# Interface substitutions in a nanobody designed against a THUMP domain

The target is the THUMP domain of a probable tRNA sulfurtransferase from Macrococcus caseolyticus: EEIMKRISKVFGVHSVSPVVKVEKNIDQIKSSAVKLARDIDAPGVTFKVDAKRSDKGFPYDTFALQQELGGEILSNIEHLTVDVKNPDYKLLVEIRSDAAYLYSRV

The starting binder is a nanobody (VHH) of 120 residues: QVQLVESGGGLVQAGGSLRLSCAASGFTAKIYKTAWYRQAPGKQRELVAAITLKGGTYYADFVKGRFTISRGNAKNTVYLQMNSLSVEDTAVYYCATDVFSLRTGFGMYWGQGTQVTVSS

This is the structural model for those sequences.
Amino acid sequence: EEIMKRISKVFGVHSVSPVVKVEKNIDQIKSSAVKLARDIDAPGVTFKVDAKRSDKGFPYDTFALQQELGGEILSNIEHLTVDVKNPDYKLLVEIRSDAAYLYSRV
Amino acid sequence: QVQLVESGGGLVQAGGSLRLSCAASGFTAKIYKTAWYRQAPGKQRELVAAITLKGGTYYADFVKGRFTISRGNAKNTVYLQMNSLSVEDTAVYYCATDVFSLRTGFGMYWGQGTQVTVSS
């Protein structure tokens, strides 16, 4: 819990998951996104993918990241559906110079 | 824009069967998940079954093996085969889809619903 509090202040206000650090590889990012989504999957729960990029050289822009991650989650996760206006959870991906960082929050 | 049309509802005796169809049409949209929901009067809408783009299927616990969701090979049509129907299955059945459009991103679309009535 202490580690989660410190990480949350760096990557977001109040994450509901540990921040996951992965290589800047779309397949690993997708796999991590699905794992996080399994933790919030429940009947009637909605989500949205938000993406941020400080590394402008990454070959997927924000829209492409949203499509790739949202599509992978929808294809592999039983209950979750998308609500881009009022999601129950946001799944965030931040592409930085050293790595990709993923977490979920309310 | 995706449009969903449900069909196959109607009146059936307890123990009987119905096959619901959900036909999706639309330009520039990719369907990732289609689900059937139902809503009886005075109750909350509840998930019945879902099928994903990759073919994964999911069923609510109350289905108890009686319903089967499937996808048509040649069309964007999803079916719900409902067997061993009981009065408790009486509801309006809705299909809903999660789609991605290159223009607007993700969205969820609902059909208008089809009535299923099971008589004793």

The site centres on a helical stretch of the target, from Phe63 to Asn76, and the following loop, from Ile77 to Val84. All three complementarity-determining regions (CDRs) of the binder reach it. Numbering is sequential along each chain and follows no antibody scheme.

All structures and binding outcomes are computational predictions, not experimental measurements. Each variant is compared with the parent sequence, meaning the best design at that point.

## Contacts along the target's loop

The first variant is Y32F/K33N/D98E. Binder Tyr32 lies against target Gly71 and Leu74, while binder Lys33 touches Leu74 and hydrogen-bonds to the backbone of Ile77, Glu78 and Leu80. Binder Asp98 meets target Leu74 and Thr81 and bonds to the Val82 backbone. The predicted effect is a large reduction in binding. No reliable bound arrangement emerges. Changing side-chain length at 33 and 98 may disrupt the backbone bonds, but the individual effects cannot be separated.

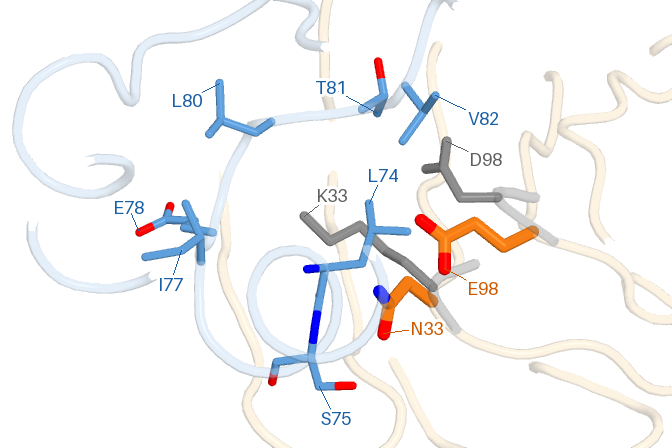
K33N and D98E are laid onto the earlier pose near target Leu74, Glu78, Leu80 and Val82, with old side chains gray, new ones orange and target residues blue. Each close-up shows one of several predicted models, with close polar atoms joined by dashes; some don't hold up in repeat predictions, and the text doesn't count them.

K33H/F106L/M108P replaces the same CDR1 lysine and two CDR3 residues: Phe106, which rests on target Gln67, Gly70, Leu74 and Val82, and Met108, which touches target Thr81. Modelled binding after these substitutions is far worse than that of the parent sequence. The binder cannot be placed with confidence. Histidine's shorter reach, the loss of the phenyl ring and proline's backbone constraint could each contribute.

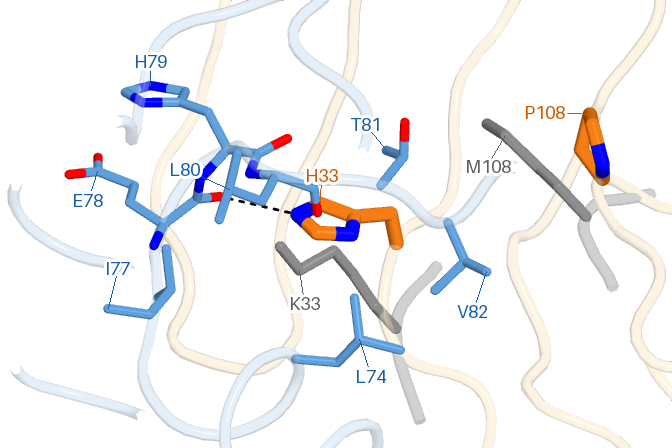
K33H and M108P are shown with target Leu74 and the loop from Ile77 to Val82.

Y58P alters CDR2, where Tyr58 leans on target Glu78. The predicted affinity trails that of the parent sequence. Proline touches target Glu78 and His79, and binder Phe106 gains contact with target Gly71, but binder Thr52 no longer presses against target Ser75. Proline may distort CDR2 while offering less surface than an aromatic ring.

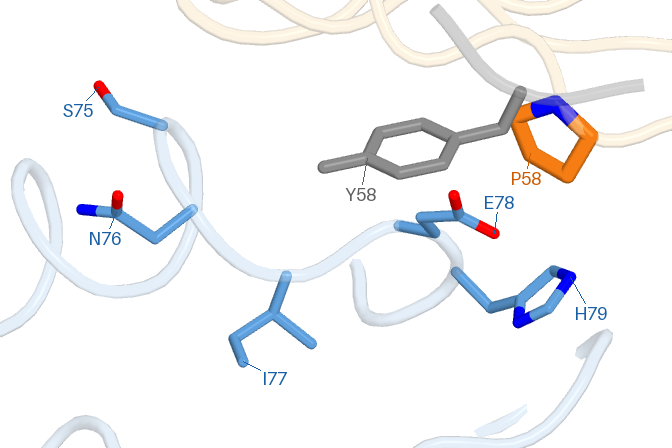
Y58P is shown beside target Ser75, Glu78 and His79.

K33R keeps the positive charge of the binder lysine that touches target Leu74 and bonds to the loop backbone. Set against the parent sequence, the variant is expected to bind more weakly. Arginine retains only the bond to the target's Glu78 backbone. Charge alone appears insufficient: lysine's compact ammonium group probably fits among the backbone carbonyls better than a broad, flat guanidinium group.

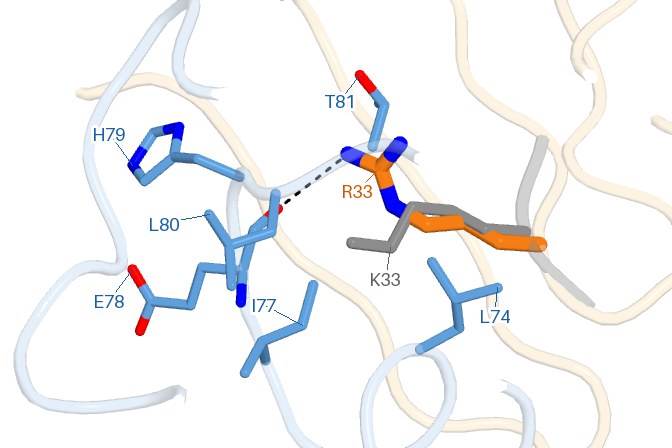
K33R is shown with target Leu74, Ile77, Glu78 and Leu80.

Y58L puts a branched aliphatic side chain in place of the ring on target Glu78. Benchmarked against the parent sequence, the variant ranks lower for predicted binding. Leucine, like proline, touches target Glu78 and His79. That both lose ground suggests that a flat ring suits this surface better than an aliphatic group.

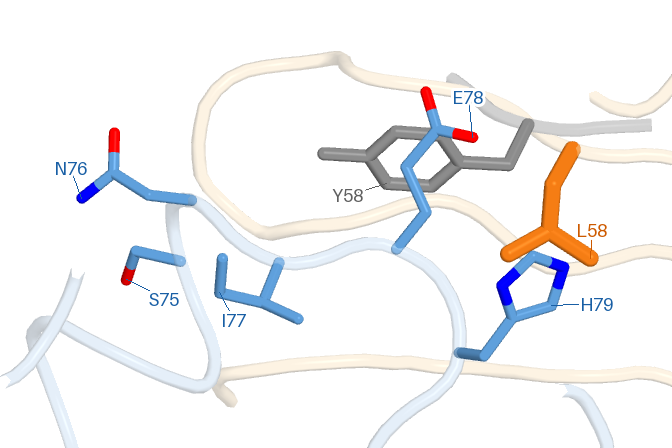
Y58L is shown near target Ile77, Glu78 and His79.

## The helix face and its flanks

F106H introduces a polar ring where binder Phe106 spans target Gln67, Gly70, Leu74 and Val82. The prediction is sharply reduced binding, and no dependable pose is found. Glycine leaves the helix surface exposed beside the target's leucine and valine, forming a nonpolar patch that probably repays little of the cost of stripping water from histidine.

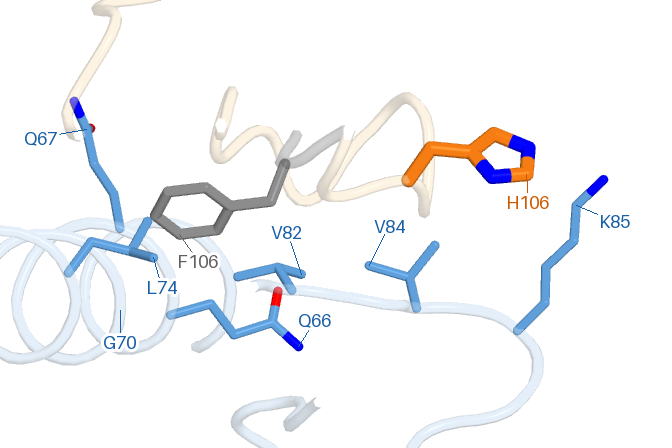
F106H is laid onto the earlier pose among target Gln67, Gly70, Leu74 and Val82.

F106S removes the ring from that same patch altogether. Computed binding after this substitution is worse than that of the parent sequence. Serine makes no lasting target contact. Binder Phe100 leaves target Phe63 for Gly70 and Gly71 and bonds through its backbone to Gln67, while binder Asp98 loses its bond to target Val82. Phe100 seems to cover part of the vacated surface, which may explain why serine costs less than histidine.

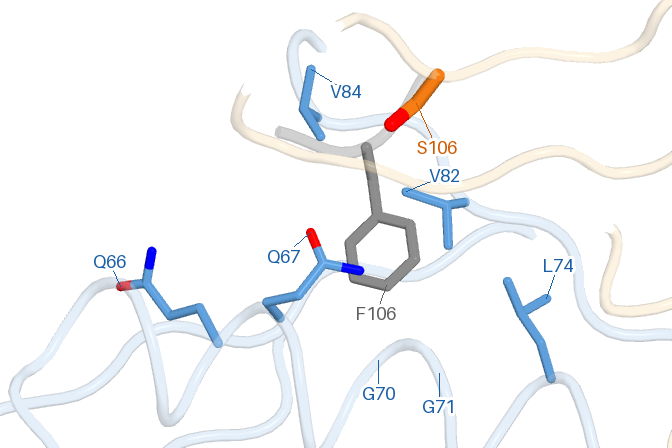
F106S is shown with target Gln67, Gly70, Gly71, Leu74 and Val82.

Y32T/K54E/Y58N replaces the binder tyrosines lying on target Gly71, Leu74 and Glu78. It also reverses the charge of binder Lys54, which forms a salt bridge with target Glu72 and touches Ser75. The expected affinity falls far below that of the parent sequence. The bound geometry is uncertain, so repulsion from Glu72 and lost aromatic surface remain possible causes only.

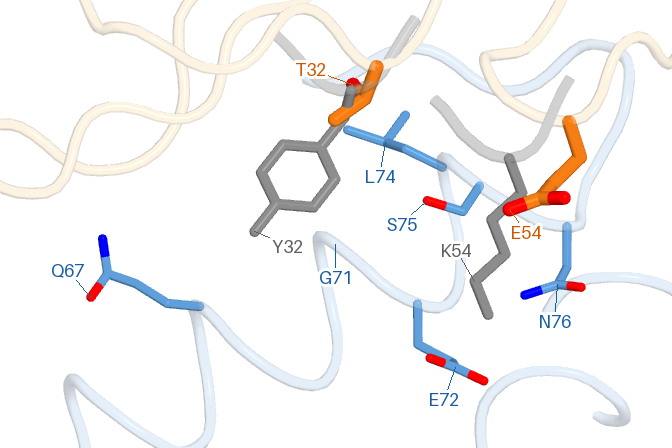
Y32T and K54E are shown near target Gly71, Glu72, Leu74 and Ser75.

F100Y/S101R/F106L changes CDR3, where Phe100 rests on target Phe63 and Gln67, Ser101 grazes Phe63, and Phe106 covers the nonpolar patch. Relative to the parent sequence, the variant is predicted to bind more weakly. The pose shifts: binder Tyr100 settles on target Gln67, Gly70, Leu74 and Val82, bonding to the Val49 backbone and, through its own backbone, to Gln67. Binder Leu102 meets target Phe63 and Gln66, but binder Arg101 has no stable partner and Leu106 only brushes target Val84. Tyrosine apparently takes over the role of Phe106 without fully compensating.

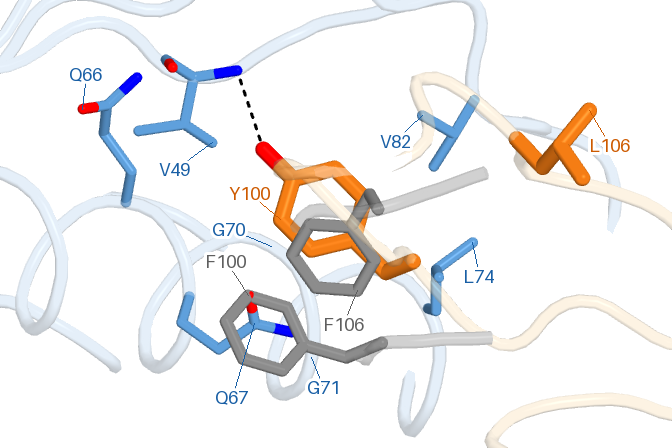
F100Y and F106L are shown with target Val49, Gln67, Gly70, Leu74 and Val82.

F100Y alone adds a hydroxyl to the ring contacting target Phe63 and Gln67. Compared with the parent sequence, the variant ranks far lower for modelled binding. No trustworthy pose results. With binder Phe106 still present, tyrosine may be less able to relocate as it does in the preceding variant.

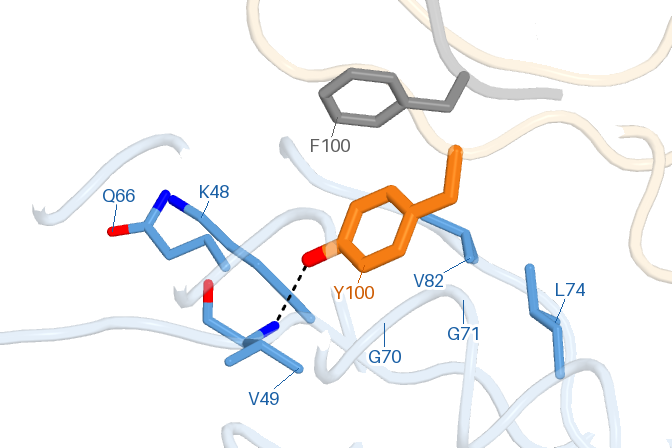
F100Y is shown near target Val49, Gln66, Gly70 and Leu74.

F100W places a larger ring system at the same contact with target Phe63 and Gln67. The predicted effect is enhanced binding, and this variant becomes the parent sequence. Tryptophan keeps both contacts, reaches target Gln66 and hydrogen-bonds to Gln67. The indole probably suits this mixed aromatic and polar surface because it combines a broad face with a hydrogen-bond donor.

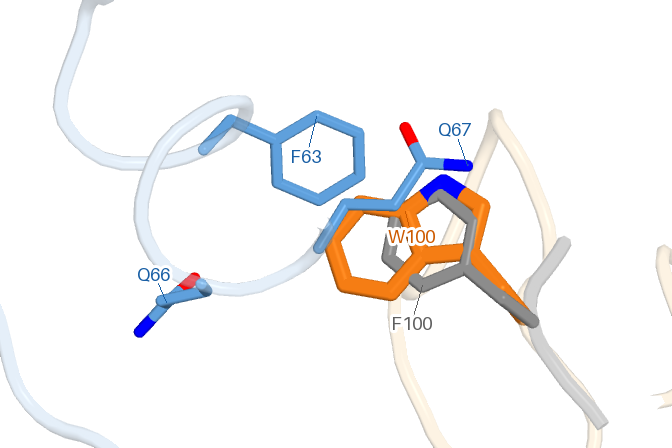
F100W is shown with target Phe63, Gln66 and Gln67.

## The edges near target Thr81 and Asn76

M108H replaces the flexible CDR3 methionine lying against target Thr81. Predicted binding after this substitution is far better than that of the parent sequence, and His108 is carried forward with Trp100. Histidine touches the same threonine, so the contacts do not explain the gain. A more rigid, polar side chain may simply suit this position better.

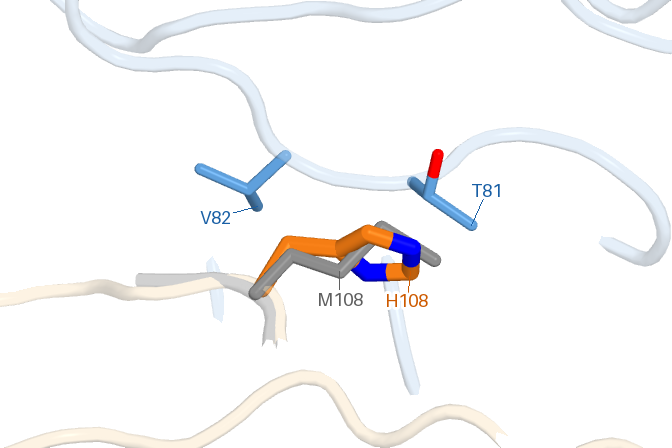
M108H is shown beside target Thr81 and Val82.

W100F/S101D/H108A removes the binder's indole from target Phe63, Gln66 and Gln67, replaces the serine grazing Phe63, and truncates the histidine on Thr81. The computed affinity trails that of the parent sequence. Binder Phe100 keeps target Phe63 and Gln67 but lacks the Gln66 contact and the hydrogen bond. Binder Asp101 and Ala108 only skim target Phe63 and Val82, respectively. Losing the adopted side chains is a likely cause, although the aspartate's share is unknown.

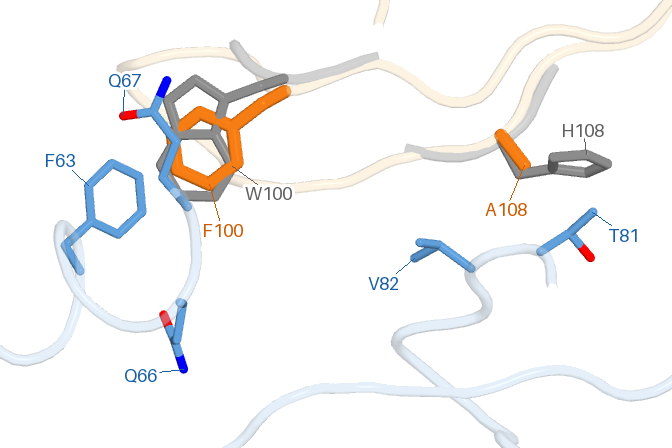
W100F and H108A are shown with target Phe63, Gln66, Gln67, Thr81 and Val82.

Y58F deletes the hydroxyl of binder Tyr58, a residue that now bonds to the target's Asn76 backbone and lies on Ile77 and Glu78. The variant and the parent sequence are expected to bind about equally, and the parent is retained. Phenylalanine preserves the packing without the bond, suggesting that the ring supplies most of this position's value.

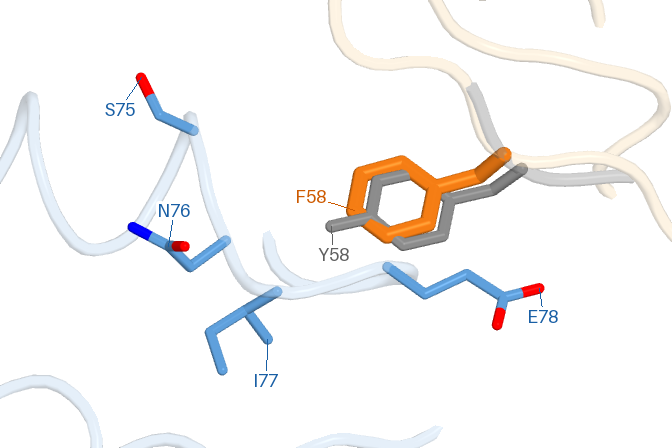
Y58F is shown near target Asn76, Ile77 and Glu78.

K54N/G56R/Y58F combines that hydroxyl deletion with changes to binder Lys54, which pairs with target Glu72 and touches Ser75, and binder Gly56, which has no persistent contact. Benchmarked against the parent sequence, the variant ranks higher for predicted binding, and all three substitutions are kept.

Binder Asn54 gives up the salt bridge and only brushes target Ser75 and Asn76. Binder Arg56 lies against Asn76 and bonds to its side chain and backbone, despite the like charge of target Arg38 nearby. Binder Phe58 stays on target Ile77 and Glu78, and framework Leu47 gains contact with Glu78. Because Y58F alone is neutral, the arginine contacts are a plausible source of the gain, but G56R is not isolated from K54N.

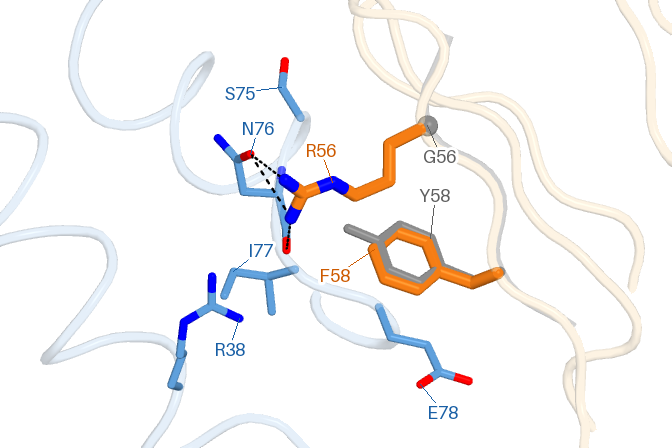
Y58F and G56R are shown with target Arg38, Asn76, Ile77 and Glu78.

## The loop backbone and the surface around target Gln67

K33N shortens the binder side chain that crosses target Leu74 to reach the backbone of Ile77, Glu78 and Leu80. The prediction is a large loss of binding, with no well-defined pose. Asparagine probably lacks both the reach and the charge for this site. This substitution could by itself account for the first variant's result, although the background differs.

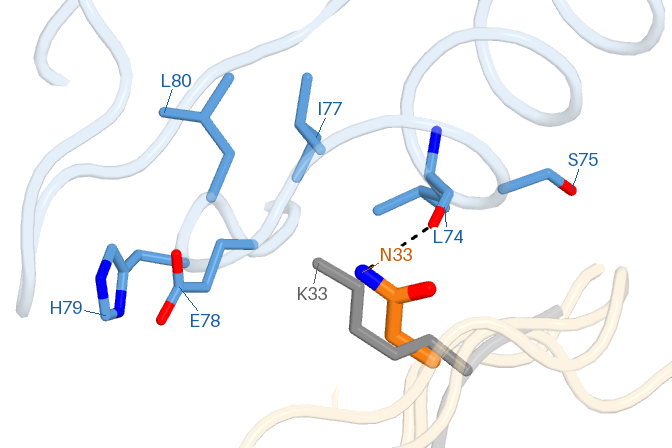
K33N is shown near target Leu74, Ile77, Glu78 and Leu80.

W100Y replaces the indole that covers target Phe63, Gln66 and Gln67 and bonds to Gln67. Modelled binding after this substitution is worse than that of the parent sequence. Tyrosine rests only on Gln67, and binder Tyr32 loses its own hydrogen bond to that residue. A phenol apparently cannot reproduce the indole's coverage or bonding geometry.

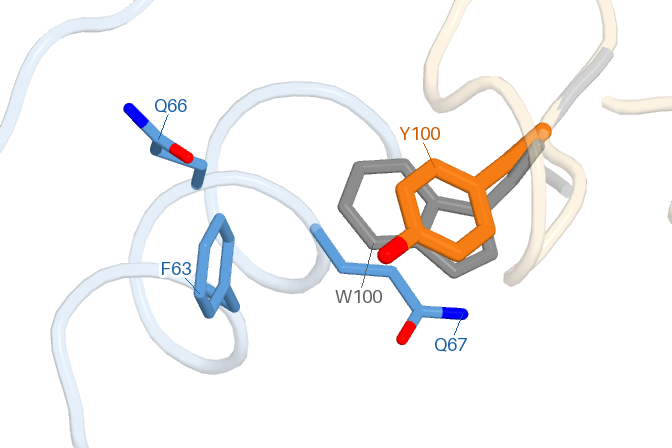
W100Y is shown with target Phe63, Gln66 and Gln67.

## The whole interface

The best design carries K54N/G56R/Y58F/F100W/M108H, has a confidently modelled interface, and is predicted to bind far better than the starting nanobody: QVQLVESGGGLVQAGGSLRLSCAASGFTAKIYKTAWYRQAPGKQRELVAAITLNGRTFYADFVKGRFTISRGNAKNTVYLQMNSLSVEDTAVYYCATDVWSLRTGFGHYWGQGTQVTVSS

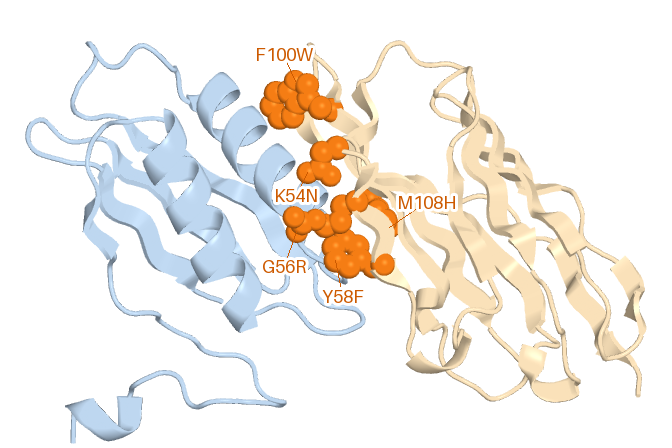
The final complex is shown with the target pale blue, the binder pale orange and the side chains that differ from the start as orange spheres.

The predictions favor a binder that engages the target's loop backbone with polar groups and covers its helix with aromatic rings. Binder Lys33 supplies the reach and charge for the loop, and Phe106 supplies a nonpolar ring over target Gly70, Leu74 and Val82. Binder Tyr32, Thr52 and Asp98 also keep their contacts, although none is tested alone.

Around this core, the predictions favor tryptophan at binder position 100, histidine at 108 and an aromatic ring at 58, with or without a hydroxyl. Arginine at 56 and asparagine at 54 are supported only in combination, alongside Phe58. The changes to avoid are replacing Lys33, even with arginine, placing smaller or polar residues at 106, introducing tyrosine at 100, and exchanging the ring at 58 for proline or leucine.